# Nanobody mutations against a lipoyl-binding domain-containing protein from Bacillota

Target sequence: MSFVRFSIRPLLRRYGRKEISKMKTEVKVPLFAEGATKIKINQWLFEVGDKVKAGENLVEATTDKISIHIEAPTSGVLVKKLVEEDDTVLIDQVIAIIADEKED

Starting nanobody, numbered sequentially along the chain: QVQLQESGGGLVQPGGSLRLSCAASGSVSSIYYMGWYRQAPGKQREQVATIVDNGRTDYADSVKGRFTISRDNAKNTVYLQMNSLKPEDTAVYYCNAGARLGGGLVYESWGQGTQVTVSS

Predicted structure:
């Protein structure tokens, strides 16, 4: 599956660059397969403070059918983890926050 | 827009305790997480603790078992109970809050900081 990349242009029309620097991106659990509703977090592959690139695997997880990875939807810095290893999570649940690489 | 005000910092001896408070005001209905970061002189700002509106918490390894984050939803206030303080906990502690913008975006706000000094 392709991830939707974050685009800055619509935000520049509505907000200035200083305001955009305060905006962060949610990492949500994607739909992996039809009927796979129970997803367990196995292992974080990055730590808070690490730089990540769009498409890199952030966390390994397991459904009742397969081992899977949840990928970064955008490039930036991992600034928050909102779930722990061994947690069960739902589709669309926010599990992490990624910040723009630009300094504040 | 969300405004954050920290309080409760101060000077304490090693082994002592402090409780930090952070009150949110303004457009508080869209806040879905709040937390604490700290920054010591010459060091990068680091996460200390986060609490999400569903009650989940996350802590830096260096503070697990000593610090507890909690929230009073009626007051839009989060607290950081800091026990068994060590000199290495000395830092400016910043409150932050993430507010939903929609479309997978969060607007993050920060307080001005409150100093915690752990020293004999």

All structures and binding outcomes here were computed, not measured.

## Round 1: Gly104→Val and Leu105→Phe

Gly104→Val with Leu105→Phe, both in CDR3, ranked worse than the starting design, which remained the baseline. Gly104 had hydrogen-bonded backbone to backbone with target Glu26, while Leu105 lay against target Leu11. The variant could not be placed reliably, and either larger side chain might have been responsible.

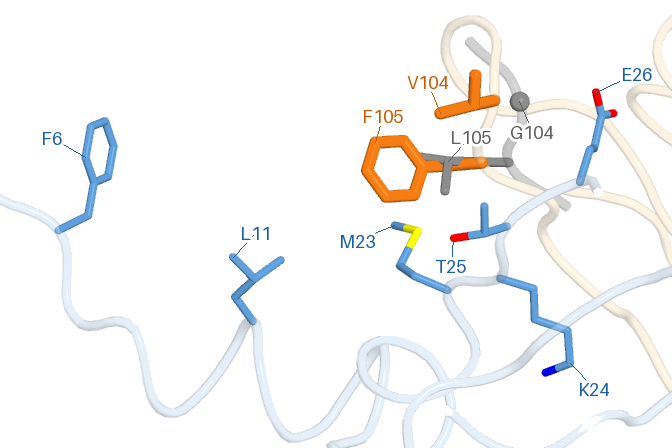
Gly104→Val and Leu105→Phe near target Leu11 and Glu26, with old side chains gray, new ones orange and target residues blue. Throughout, dashed lines are the polar contacts of just the one model drawn; some don't hold up in repeat predictions, and the text doesn't count them.

## Round 2: Tyr33→Arg and Asn96→Asp

Combining Tyr33→Arg in CDR1 with Asn96→Asp in CDR3 gave a poorer predicted binder. Tyr33 had rested on target Lys80 and Ile97, and Asn96 only grazed Lys80. No convincing complex emerged. Arginine may suit that lysine and isoleucine poorly, but the mutations were not separated.

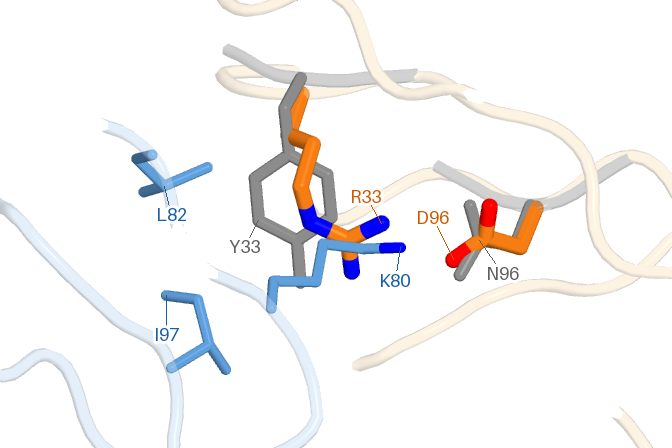
Tyr33→Arg and Asn96→Asp, overlaid on the baseline pose near target Lys80 and Ile97.

## Round 3: Gly104→Ser

Gly104→Ser alone was predicted to be damaging. The glycine's backbone bond to target Glu26 gave way to an uncertain pose. Since serine is small, the loop may need a backbone shape that glycine adopts more easily.

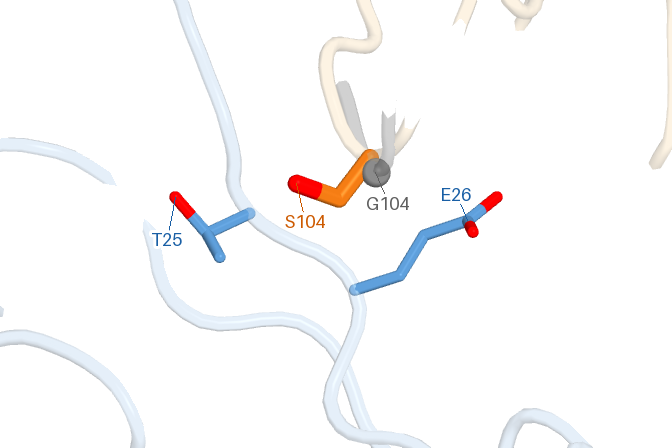
Gly104→Ser beside target Thr25 and Glu26.

## Round 4: Gly104→Asp

Gly104→Asp ranked worse and left the binding geometry unresolved. Besides restricting the backbone that bonded to target Glu26, aspartate could have brought a like charge near that glutamate.

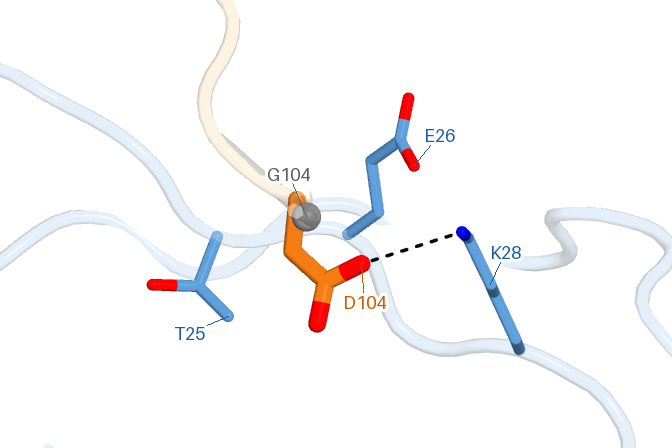
Gly104→Asp near target Thr25, Glu26 and Lys28.

## Round 5: Asn96→Arg and Gly104→Phe

Asn96→Arg together with Gly104→Phe made a poorer predicted binder, with no dependable pose. The first put a positive charge near target Lys80, and the second added a ring where the binder's backbone met target Glu26. Either could have interfered.

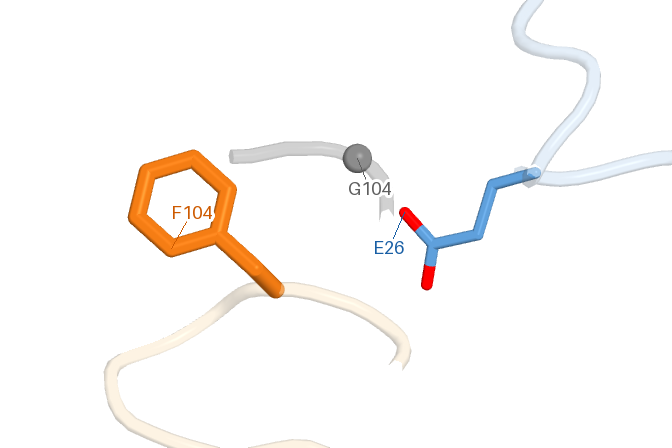
Gly104→Phe, superimposed on the baseline pose beside target Glu26.

## Round 6: Gly104→Arg

Gly104→Arg was predicted to be damaging. Arginine could in principle pair with target Glu26, yet no trustworthy complex formed. With both charges disfavored here, losing glycine itself seemed the likelier problem.

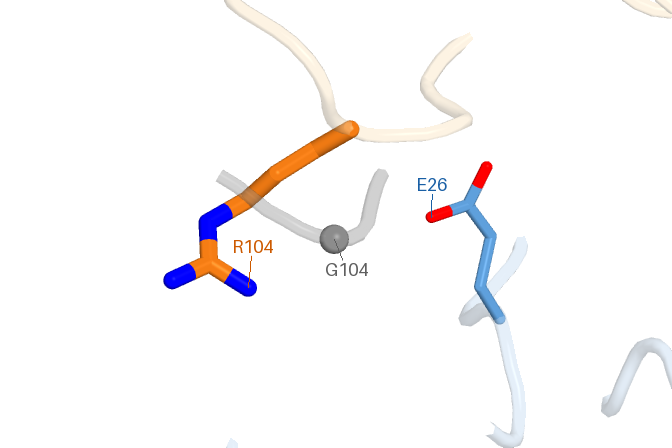
Gly104→Arg, placed on the baseline pose next to target Glu26.

## Round 7: Leu101→Arg

Leu101→Arg in CDR3 ranked worse. Leucine had packed against Met23 on a target strand, whereas the arginine variant had no clear placement. A charged group was probably a poor partner for the nonpolar methionine.

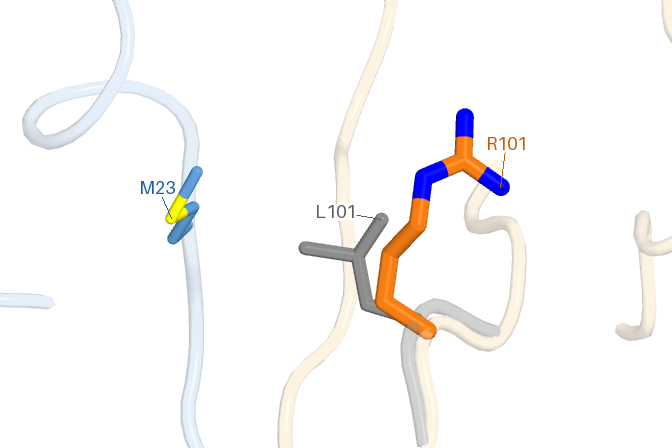
Leu101→Arg, overlaid on the baseline pose at target Met23.

## Round 8: Asn96→Val

Asn96→Val produced a poorer predicted binder whose pose was uncertain. Asparagine's marginal contact with target Lys80 did not explain this, though the residue may help support the base of CDR3.

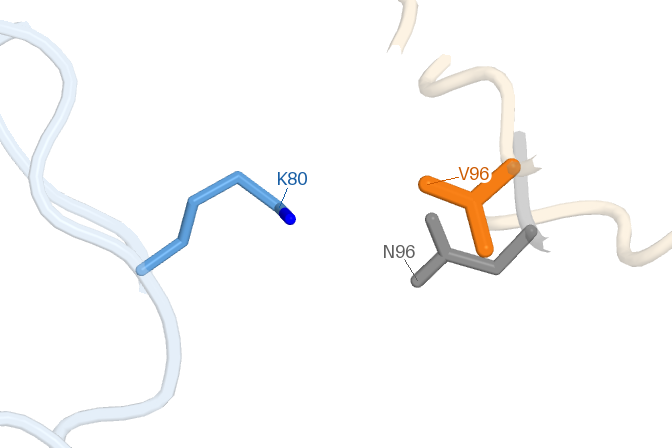
Asn96→Val near target Lys80.

## Round 9: Tyr32→Arg and Tyr33→Glu

The CDR1 pair Tyr32→Arg and Tyr33→Glu ranked worse, so the starting design stayed the baseline. Tyr32 had packed against and hydrogen-bonded to target Glu26, and Tyr33 had covered target Lys80 and Ile97. The new charges looked complementary, but no reliable pose resulted, perhaps because they could not replace aromatic packing.

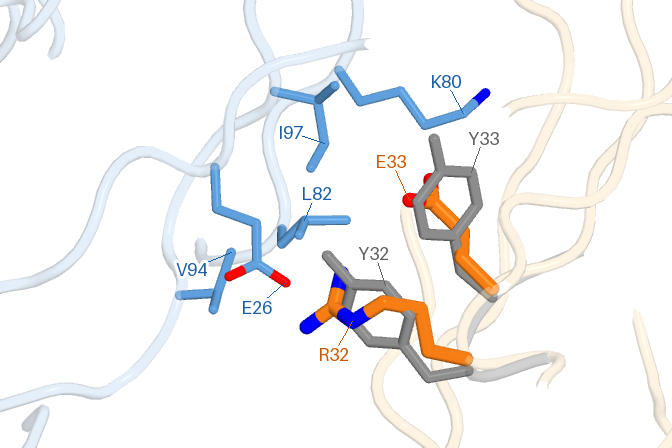
Tyr32→Arg and Tyr33→Glu, superimposed on the baseline pose near target Glu26, Lys80 and Ile97.

## Round 10: Thr50→Phe

Thr50→Phe in CDR2 gave a far better predicted binder and became the baseline. Threonine had scarcely reached target Lys80 and Leu82, while phenylalanine packed against both. Framework Gln47 also gained a hydrogen bond to target Lys80. The ring probably filled a gap, lying along the lysine's hydrocarbon stem and leaving its charged tip available to polar partners.

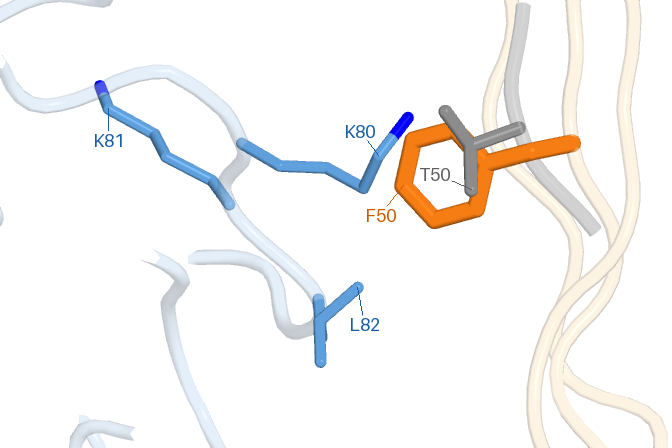
Thr50→Phe beside target Lys80, Lys81 and Leu82.

## Round 11: Val28→Thr and Arg100→Pro

Val28→Thr in CDR1 with Arg100→Pro in CDR3 was predicted to be advantageous, and both were carried forward. Binder position 28 had no consistent target contact before or after, and proline, like arginine, only brushed target Glu26.

The contacts changed elsewhere. Binder Val52 and Val106 gained packing on target Leu82 and Glu26, respectively, and binder Glu108 formed a salt bridge with target Lys24. Binder Asp58 no longer sat close to the like-charged target Glu84. Meanwhile, binder Phe50 and Tyr107 lost packing on target Leu82 and Glu19, respectively. Proline may have stiffened CDR3 helpfully, but neither mutation was tested alone.

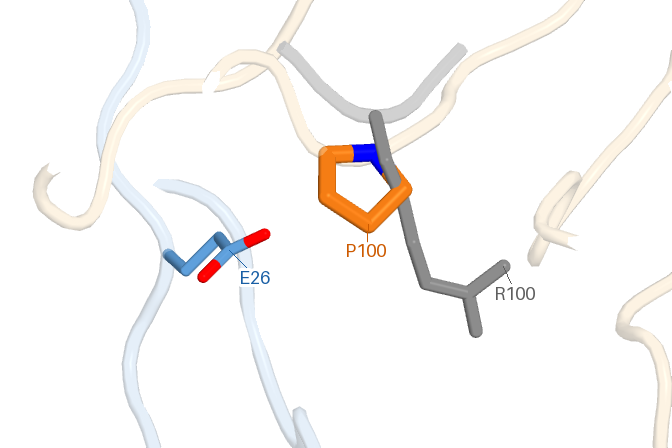
Arg100→Pro near target Glu26.

## Round 12: Tyr33→Gln

Tyr33→Gln ranked far worse than the new baseline and was dropped. Without the ring that lay on target Lys80 and Ile97, the complex was poorly defined. This single, uncharged replacement suggested that tyrosine's broad packing surface mattered.

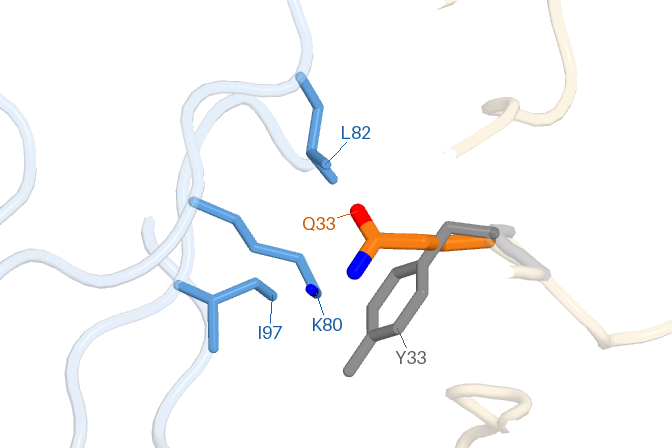
Tyr33→Gln, overlaid on the baseline pose near target Lys80, Leu82 and Ile97.

## Round 13: Arg56→Tyr and Leu105→Asp

Arg56→Tyr in CDR2 plus Leu105→Asp was predicted to be severely damaging. In this baseline, Arg56 packed against target Glu84 and formed a salt bridge with it, while Leu105 lay on target Met23. The variant, which had no credible pose, both removed a charge partner and put an acid beside methionine, so the cost could not be apportioned.

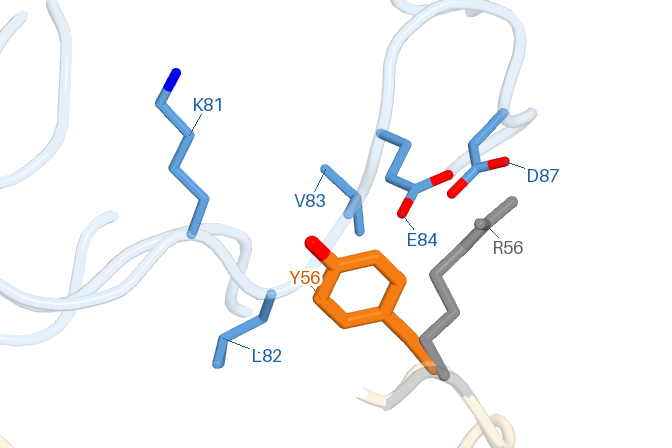
Arg56→Tyr, placed on the baseline pose near target Val83, Glu84 and Asp87.

## Round 14: Tyr32→Val

Tyr32→Val ranked better and became the baseline. Tyrosine had hydrogen-bonded to target Glu26 and packed on both it and target Val94, whereas valine only skimmed target Leu82 and Val94. The hydrogen bond was evidently dispensable. Reduced contact did not explain the gain, although a smaller residue may have let its neighbors settle.

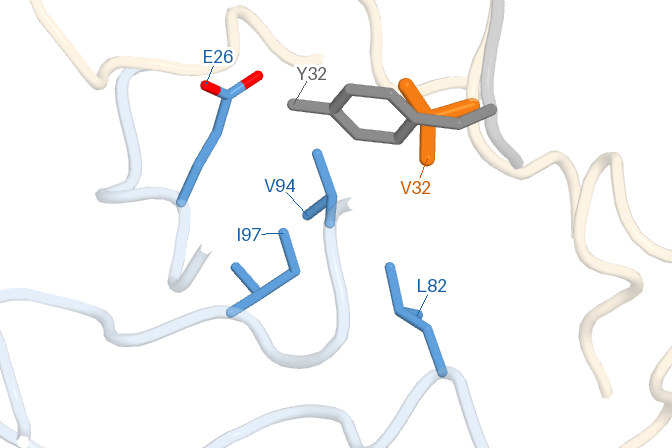
Tyr32→Val among target Glu26, Leu82, Val94 and Ile97.

## Round 15: Tyr33→Glu and Pro100→Tyr

Tyr33→Glu with Pro100→Tyr was a far poorer predicted binder. Tyr33 by then packed on target Lys80, Leu82 and Ile97, while Pro100 made only glancing contact with target Glu26. No settled pose was found. Losing the ring at position 33 was a plausible cause, given round 12, but replacing proline could also have contributed.

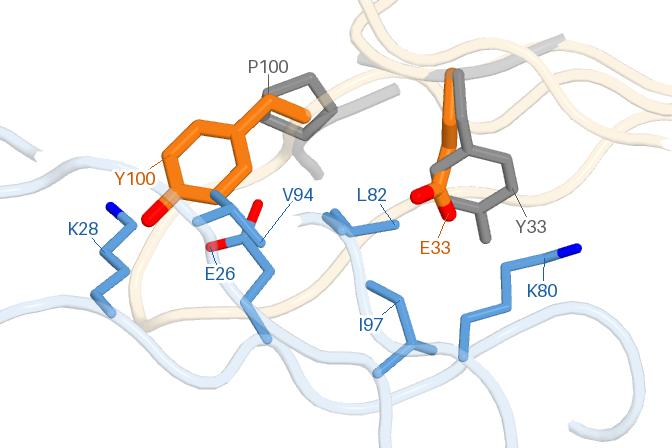
Tyr33→Glu and Pro100→Tyr, superimposed on the baseline pose near target Glu26, Lys80, Leu82 and Ile97.

## Round 16: Tyr33→Val and Gly104→Thr

Tyr33→Val with Gly104→Thr ranked far worse and could not be positioned with confidence. Valine offered less surface to target Lys80, Leu82 and Ile97, and threonine replaced the glycine bonded to target Glu26. Both positions had already proved sensitive alone, so either might account for the result.

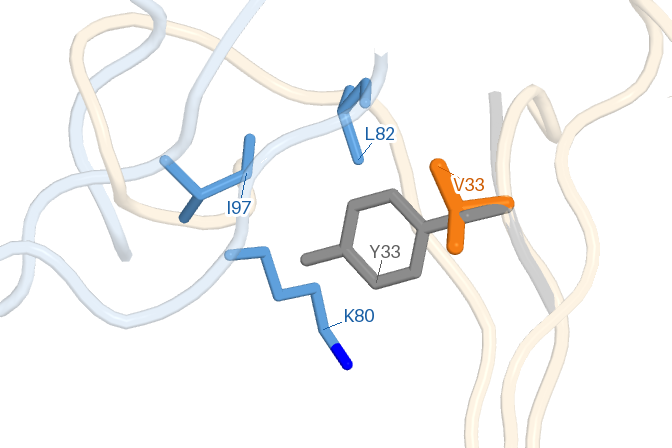
Tyr33→Val, overlaid on the baseline pose beside target Lys80, Leu82 and Ile97.

## Round 17: Val32→Leu and Leu105→Ile

Val32→Leu with Leu105→Ile yielded a better predicted binder, and both were kept. Leu32 packed against target Leu82 and Val94, which valine had hardly reached. Leu105 had only skirted the target strand from Met23 to Glu26, but isoleucine rested on Met23, and binder Tyr107 gained packing there too. Both mutations appeared to improve nonpolar fit, though their separate contributions were unknown.

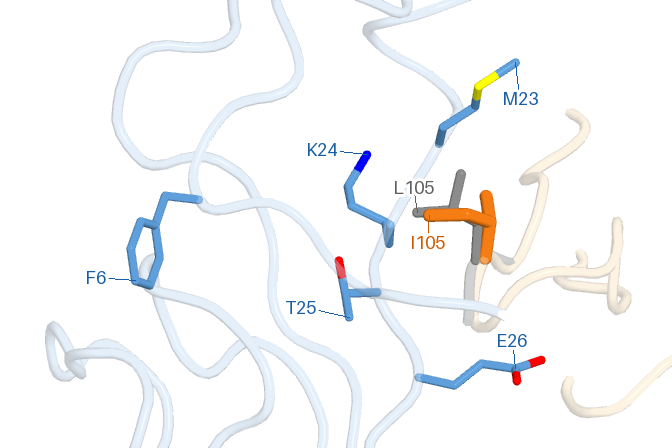
Leu105→Ile near target Phe6 and the strand from Met23 to Glu26.

## The final design and what the target wants

The round 17 design was the best overall and ranked far better than the start, with a confidently predicted interface. Its net mutations were Val28→Thr, Tyr32→Leu, Thr50→Phe, Arg100→Pro and Leu105→Ile.

Final sequence: QVQLQESGGGLVQPGGSLRLSCAASGSTSSILYMGWYRQAPGKQREQVAFIVDNGRTDYADSVKGRFTISRDNAKNTVYLQMNSLKPEDTAVYYCNAGAPLGGGIVYESWGQGTQVTVSS

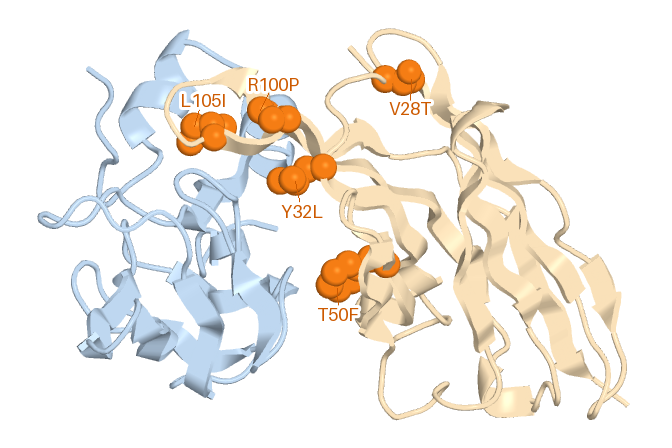
The final complex, with the target pale blue, the binder pale orange and side chains that differ from the start as orange spheres.

The predictions favored a CDR3 that paired its backbone with the target, through binder Gly104, Val106 and Glu108 bonding to target Glu26, Lys24 and Lys22, respectively. Target Met23 suited nonpolar partners, supplied by Leu101, Ile105 and the ring of Tyr107. Binder Tyr107 also hydrogen-bonded to target Glu19, and Glu108 formed a salt bridge with target Lys24, though neither binder position was varied.

On the target patch formed by Lys80, Leu82, Val94 and Ile97, the models favored aromatic residues at binder positions 33 and 50 and aliphatic ones such as Leu32 and Val52. Polar binder residues completed the site: Tyr37 and Gln47 bonded to target Lys80, Asn54 to the backbone of target Leu82, and Arg56 paired with target Glu84.

The predictions argued against replacing binder Gly104 or Tyr33, putting charge beside target Met23, or treating binder Asn96 as free to change because it made little contact. They favored closer nonpolar packing over new charges aimed at nearby target residues.